# Mutating a nanobody against a halobacterial cupin

The target, a cupin domain-containing protein from Halobacteria: MSDEPNEAREPRESHTSRIVRPADDWTGESDDGSRWKRLAQLAGGDRLGCTLEELLPGHDPLPYHYHTANEEAMYVLDGRGTLRTPAGEAEVRAGDYVSFPVGEDGAHTVENASQTPLRYLAVSTMIEPDVVVYPDEETLCVNVGAAPGRPRGEFTLRKSFSMRDGSDV

The starting nanobody (VHH): EVQLVESGGGVVQPGGSLRLSCAASGSDGVVSTMAWYRQAPGKQRELVALIKSNGTTESADSVKGRFTISRVNAKDTVYLQMNSLRPEDTALYYCYMKFAYWHESDDYWGQGTLVTVSS

Folding the sequences together gives this model.
């Protein structure tokens, strides 16, 4: 039996809401004003990554890469982008869906070479450990405690290796 | 822990040339932007030149035509070729690298290498 006063308190929200709305704050922003909102993480997702990306014209893109454990995809909401894959370069635009499978065939980078913002959803699995391979840099990066769509935390283990090292077998 | 190590500074006469280099060790990602900054005595640190991962470069107006930035991605190394040096270029030159992974980045600075242009 409780005799608590009826003092009004705002309803306690769980640490994670199931709904992320357009007016909710962006998760992060780069120097050039490009920004992202980690939709799945904010809504409590832990196996399916989904990040809303807004890349301004001329934003320095994430380098060309592929994953060894995670499949990625993008769905373009607005604007135009230049996509590089093993098949070459292609323009992507609103309504386009692109799959980036595990392995070399899924290598990609997207840049905004247009004059308007590019907005898209970056979708992924969130499997750990994962190795990200950067073919242009001949570098690989082992990740534990982070995945596409989940930010690096205080317990993340990340280590990069040169693929040009003569001892890489 | 990432460390940036500069080299190539020194004393040179006006009109001379120097080549600065900077390499990262202990990297835990891939470098998106590499740059050189400088700070002369009594002045604020200023950008000299940068080079993005896609090869795009930018330079301060005061060094255009004289300084060239370049990078070797496989070695996480950036260079600054400085030609036609002037006394006004005397400064401590800092290497800068932005390491990118996913949508996060970490910024790293070198300790600086001194360039002195005098007779």
């Amino acid at each position: 039996m409780s005799d608590e006063p009826n003092e009004a308190r705002e309803p306690r929200e769980s640490h994670t809401s199931r709904i992320v709305r357009p007016a909710d704050d962006w998760t992060g922003e780069s120097d050039d004003g490009s920004r992202w909102k980690r939709l799945a993480q904010l809504a409590g997702g832990d196996r399916l990554g989904c990040t809303l990306e807004e890349l301004l014209p001329g934003h320095d893109p994430l380098p060309y890469h592929y994953h060894t454990a995670n499949e990625e995809a993008m769905y373009v909401l607005d604007g135009r982008g230049t996509l590089r894959t093993p098949a070459g370069e292609a323009e992507v635009r609103a309504g386009d869906y692109v799959s980036f499978p595990v392995g070399e065939d899924g290598a990609h980078t997207v840049e905004n070479a247009s004059q308007t913002p590019l907005r898209y959803l970056a979708v992924s699995t969130m499997i750990e450990p994962d190795v990200v391979v950067y073919p242009d840099e001949e570098t690989l990066c082992v990740n534990v405690g982070a995945a596409p769509g989940r930010p690096r935390g205080e317990f993340t283990l990340r280590k990069s290796f040169s693929m040009r090292d003569g001892s890489d077998v | 822990e990432v460390q940036l190590v500069e080299s190539g500074g020194g004393v040179v006469q006006p009109g001379g040339s120097l080549r600065l280099s900077c390499a990262a060790s202990g990297s835990d990602g891939v470098v998106s932007t590499m740059a050189w900054y400088r700070q002369a005595p009594g002045k604020q640190r200023e950008l000299v030149a940068l080079i993005k991962s896609n090869g795009t470069t930018e330079s301060a107006d005061s060094v255009k035509g004289r300084f060239t930035i370049s990078r070797v991605n496989a070695k996480d190394t950036v260079y600054l070729q400085m030609n036609s040096l002037r006394p006004e270029d005397t400064a401590l030159y800092y290497c800068y690298m932005k390491f990118a992974y996913w949508h996060e980045s970490d910024d790293y600075w070198g300790q600086g290498t001194l360039v002195t242009v005098s007779s």

The site combines charged, aromatic and proline side chains. The nanobody's CDR1 lies against target D60, P63, Y134 and S160, while CDR3 reaches target W36, R38, E53 and R152. Numbering runs sequentially along each chain and follows no antibody scheme.

All structures and binding outcomes here are computed, not measured. Each mutant is made from, and compared with, the best design so far, called the working design.

## 1. Positions 53 and 101

The first mutant combines S to D at position 53 with Y to E at position 101. The CDR2 serine has no stable contact, while the CDR3 tyrosine rests against target R152 and R158 and hydrogen bonds to R152.

The result is a large predicted loss, and the starting sequence is kept. No reliable pose emerges. Placing an acid near arginines seems not to be enough, though either mutation could be responsible.

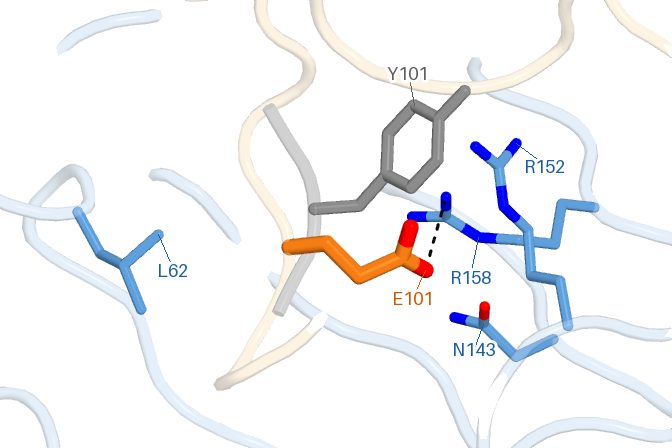
Y to E at position 101 near target R152 and R158, with the old side chain gray, the new one orange and target residues blue. Only one of the repeated predictions is pictured each time, with dashes for its possible hydrogen bonds; the discussion ignores those that don't recur across predictions.

## 2. Positions 27, 33 and 104

Aspartate enters three times: S to D at position 27, T to D at position 33 and E to D at position 104. Binder S27 grazes target S160, T33 hydrogen bonds to target D60, and E104 forms a salt bridge with target R38.

Predicted affinity falls, and the mutant is dropped. Its placement is uncertain, but repulsion between binder D33 and target D60 is plausible, as is a shortened reach at position 104.

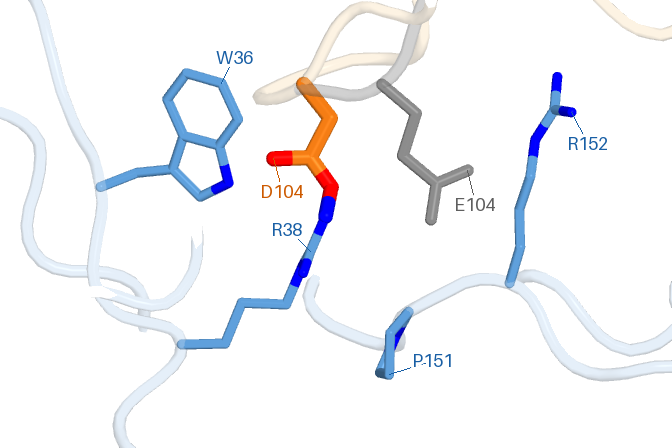
E to D at position 104, with target W36, R38 and R152.

## 3. Positions 30, 53 and 103

The mutations are V to W at position 30, S to H at position 53 and H to I at position 103. The valine sits against target P63, Y134 and E137, and the serine has no lasting partner. The original histidine contacts target W36 and hydrogen bonds to target E53.

This mutant ranks worse and is set aside, with no dependable pose to inspect. Tryptophan may crowd the valine's space, and isoleucine cannot supply the histidine's hydrogen bond.

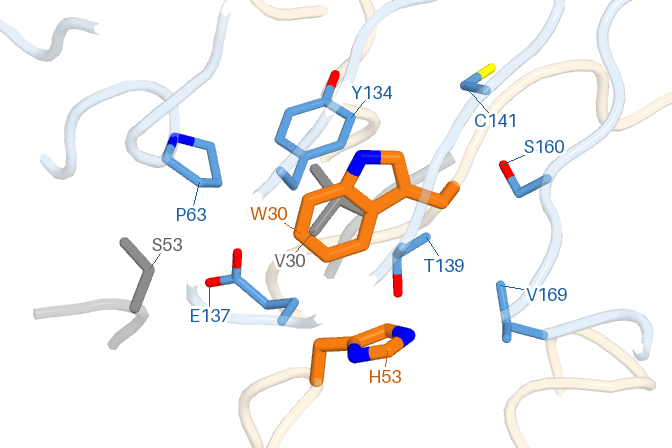
V to W at position 30 and S to H at position 53, with target P63, Y134 and E137.

## 4. Positions 32, 33 and 103

Next come S to D at position 32, T to V at position 33 and H to S at position 103. Binder S32 brushes target D60, T33 hydrogen bonds to it, and H103 engages target W36 and E53.

The combination is predicted to be severely damaging and is discarded. The complex cannot be modelled confidently. One possible reason is that target D60 gains an acidic neighbour while losing a hydroxyl partner, although the histidine ring disappears too.

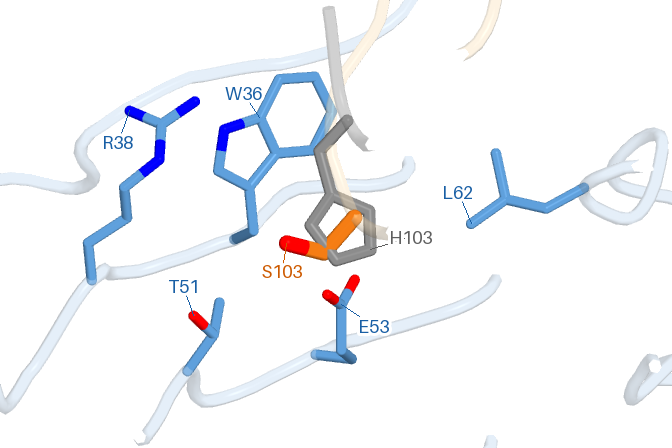
H to S at position 103, with target W36, R38 and E53.

## 5. Position 101

Y to M at position 101 replaces only the tyrosine that lies against target R152 and R158.

The mutant is a poorer predicted binder, so tyrosine stays. The binding geometry is unresolved, but a flexible methionine may support the starting arrangement less well than a rigid ring with a hydroxyl.

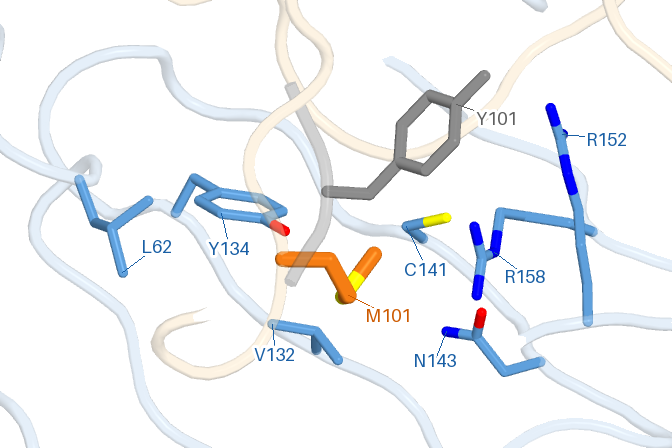
Y to M at position 101, with target Y134, R152 and R158.

## 6. Position 28

D to E at position 28 lengthens an acid that pairs with target R152 and lies against target R158.

Predicted affinity is essentially unchanged, and the starting sequence remains the working design. Glutamate makes the same contacts, suggesting that the flexible arginines accommodate either length.

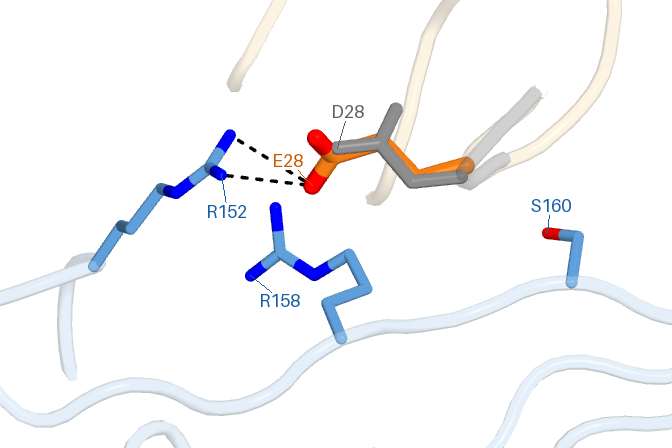
D to E at position 28, with target R152, R158 and S160.

## 7. Positions 30, 100 and 102

This mutant carries V to P at position 30, A to K at position 100 and W to G at position 102. The valine contacts target P63, Y134 and E137, and the alanine only skims target L62. The tryptophan lies against target H67, V132, N143, A147 and P148.

A large predicted gain makes this the working design. Proline keeps the valine's partners, lysine lies along target L62 and hydrogen bonds to the backbone of target D60, and glycine hardly meets the target.

The nanobody also shifts. Binder D28 now pairs with target R158, K52 bonds to the backbone of target H59, and N54 bonds to target E111. Salt bridges from binder E104 to target R38 and from binder D106 to target R152 are lost. Removing the bulky ring may permit a better overall fit, but the three contributions cannot be separated here.

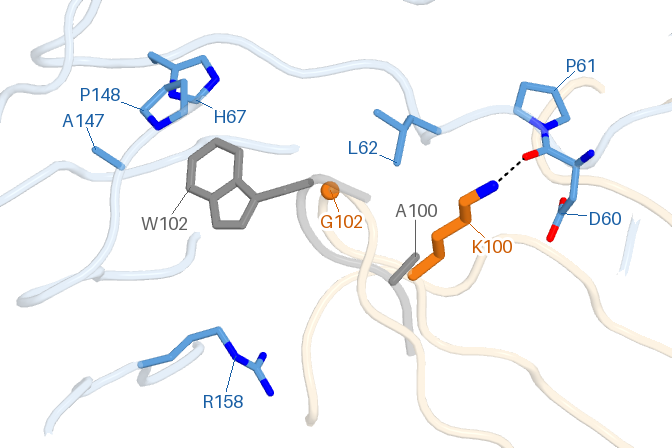
W to G at position 102 and A to K at position 100, with target D60, L62, H67 and P148.

## 8. Positions 28, 100 and 102

The mutations are D to Y at position 28, K to F at position 100 and G to N at position 102. The aspartate pairs with target R158, the lysine engages target D60 and L62, and the glycine is barely in contact.

Predicted affinity drops, and none is kept. In another shifted pose, the tyrosine's backbone bonds to target S160, phenylalanine covers target P61, L62 and P63, and asparagine makes hydrogen bonds with target R38, A147 and R150. These apparently fail to offset the losses, which include the lysine's hydrogen bond, binder N54's bond to target E111 and binder H103's packing against target W36.

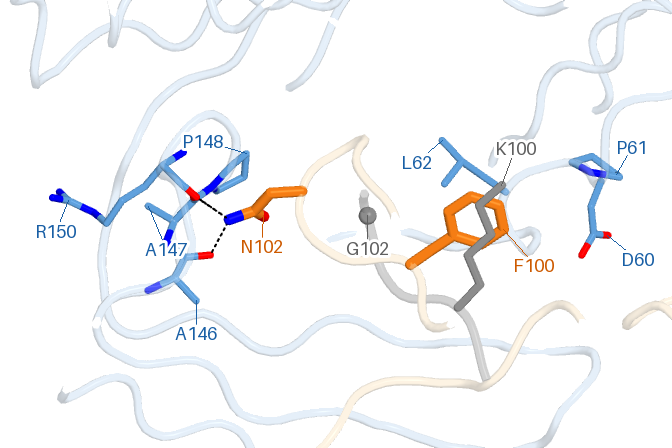
K to F at position 100 and G to N at position 102, with target P61, L62, A147 and R150.

## 9. Position 30

P to S at position 30 changes the residue seated against target P63, Y134 and E137.

The mutant ranks far worse, and proline stays. Serine still touches target P63 and Y134 and adds a hydrogen bond to target E137. Elsewhere, bonds are exchanged, with binder K52 releasing target H59 and binder H103 releasing target R38. Proline's nonpolar ring and constrained backbone probably matter more than the added bond.

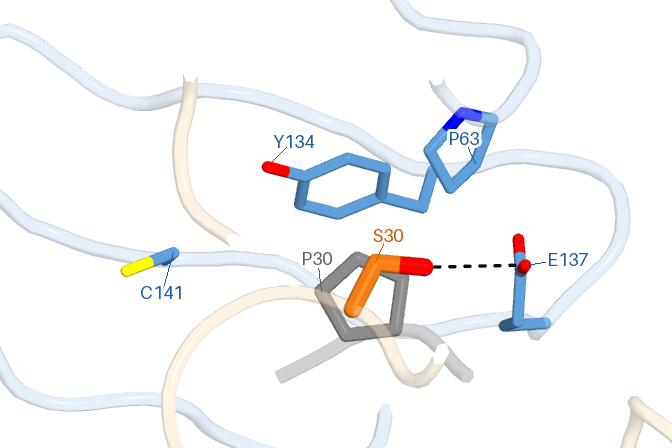
P to S at position 30, with target P63, Y134 and E137.

## 10. Positions 27, 33 and 101

Here S to N at position 27 joins T to Q at position 33 and Y to L at position 101. The serine lightly touches target T139 and S160, the threonine hydrogen bonds to target D60, and the tyrosine now both contacts and bonds to target R158.

The set is predicted to be tolerated, but is not adopted. Asparagine rests on target S160, glutamine on target D60, and leucine on target Y134, C141 and R158. Binder D28 loses its salt bridge. Added packing may compensate for the missing polar contacts.

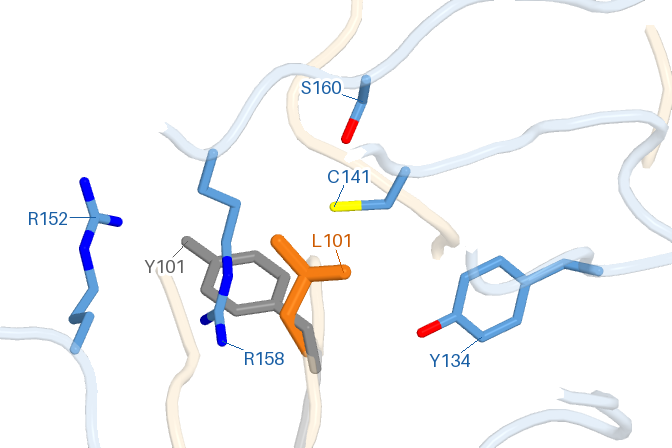
Y to L at position 101, with target Y134, C141 and R158.

## 11. Positions 28, 32 and 101

This mutant has D to Q at position 28, S to A at position 32 and Y to V at position 101. The aspartate and tyrosine both engage target R158, while the serine bonds to target D60 and lies against target P63.

It ranks about level, leaving the working design in place. Glutamine and alanine make only glancing contact, valine still meets target R158, and binder G29 loses its backbone bond to target S160. The surrendered polar contacts seem dispensable in this pose.

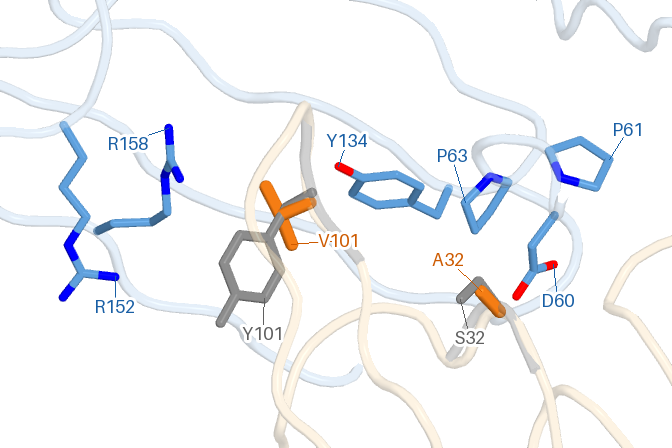
Y to V at position 101 and S to A at position 32, with target D60, P63 and R158.

## 12. Position 33

T to S at position 33 removes a methyl group from a hydrogen-bond partner of target D60.

There is no clear predicted change, and threonine is retained. Serine preserves the bond, so the methyl probably adds little. Binder D28 again loses its salt bridge without evident cost.

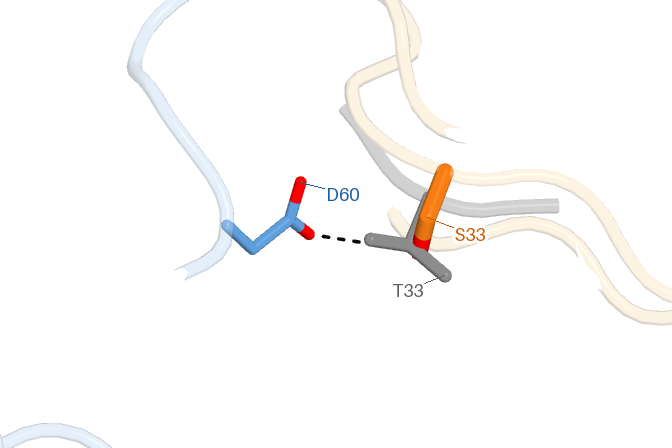
T to S at position 33, with target D60.

## 13. Positions 28 and 52

D to T at position 28 accompanies K to R at position 52. The aspartate pairs with target R158, and the lysine bonds to the backbone of target G58 and H59.

The pair is predicted to be advantageous, and both enter the working design. The threonine's backbone bonds to target S160 in place of binder G29, arginine keeps the bond to target G58, and binder Y101 gains contact with target C141. CDR1 may sit better against the S160 strand, though neither mutation is tested alone.

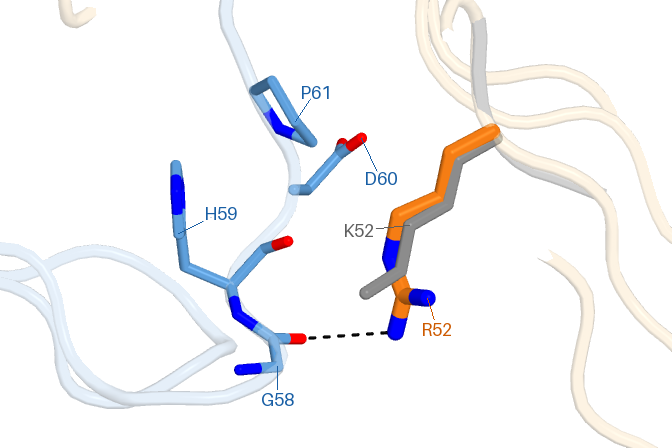
K to R at position 52, with target G58, H59 and D60.

## 14. Position 27

S to G at position 27 removes a side chain that now has no persistent contact with the target.

Predicted affinity rises, and glycine is carried forward. It makes no stable contact either, so contacts do not explain the gain. Extra backbone freedom might help the neighbouring CDR1 residues settle.

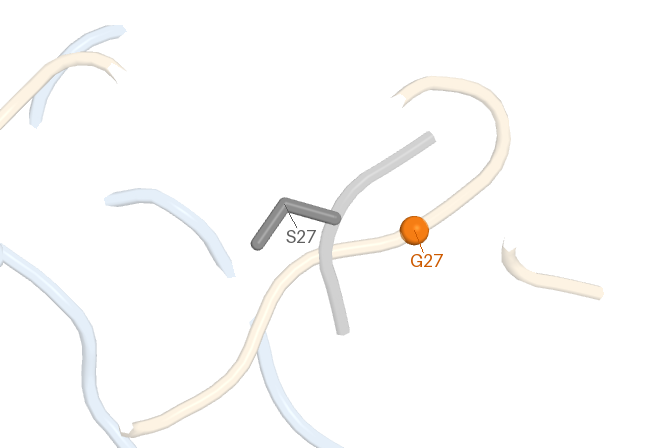
S to G at position 27, with no target residue near enough to be drawn.

## 15. Position 104

E to M at position 104 replaces an acid that now forms salt bridges with target R152 and R158.

This is a predicted loss, so glutamate stays. Methionine only brushes target R158. Since the two side chains are of similar size, the missing charge is the likely cause.

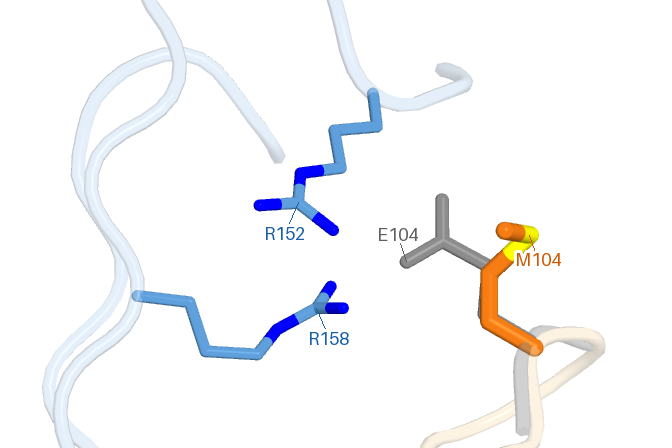
E to M at position 104, with target R152 and R158.

## The final design

Mutant 14 is the best overall, a far better predicted binder than the start, with a confidently modelled interface. Its mutations leave G27, T28, P30, R52, K100 and G102 in the nanobody.

Its sequence: EVQLVESGGGVVQPGGSLRLSCAASGGTGPVSTMAWYRQAPGKQRELVALIRSNGTTESADSVKGRFTISRVNAKDTVYLQMNSLRPEDTALYYCYMKFKYGHESDDYWGQGTLVTVSS

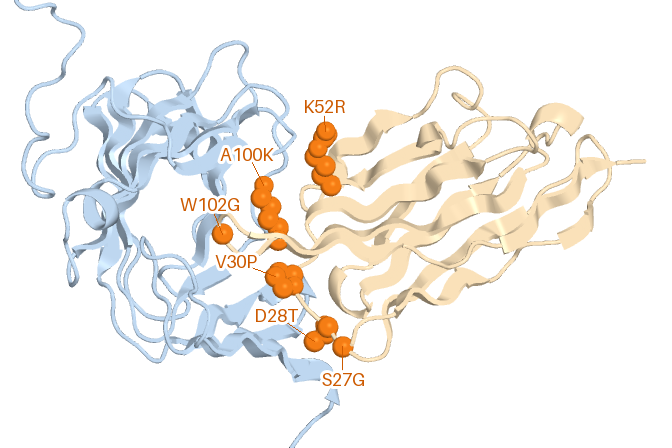
The final complex, with the target pale blue, the binder pale orange and side chains that differ from the start as orange spheres.

## What this target wants

The predictions favor proline at binder position 30, against target P63 and Y134, and glutamate at 104, between target R152 and R158. Single mutations support both, as they do glycine at 27.

They also favor K100 reaching the backbone of target D60, a minimal residue at 102, and T28 along target S160 to S162 together with R52, although these gains come only in combinations. Binder H103 is worth keeping for its ring against target W36 and its bonds to target R38 and E53. Around the edge, binder N54 bonds to target E111, while binder D76, K98 and D106 pair with target R164, D31 and R158 respectively, all without a direct test.

There is latitude elsewhere. Position 33 accepts either small hydroxyl residue, position 28 needs no charge, and in the later pose position 101 tolerates leucine or valine alongside other mutations.

The predictions argue against serine at 30, methionine at 104 and, in the starting pose, methionine at 101. More tentatively, they disfavor acids beside target D60 and bulky residues at 102, however extensive their contacts appear.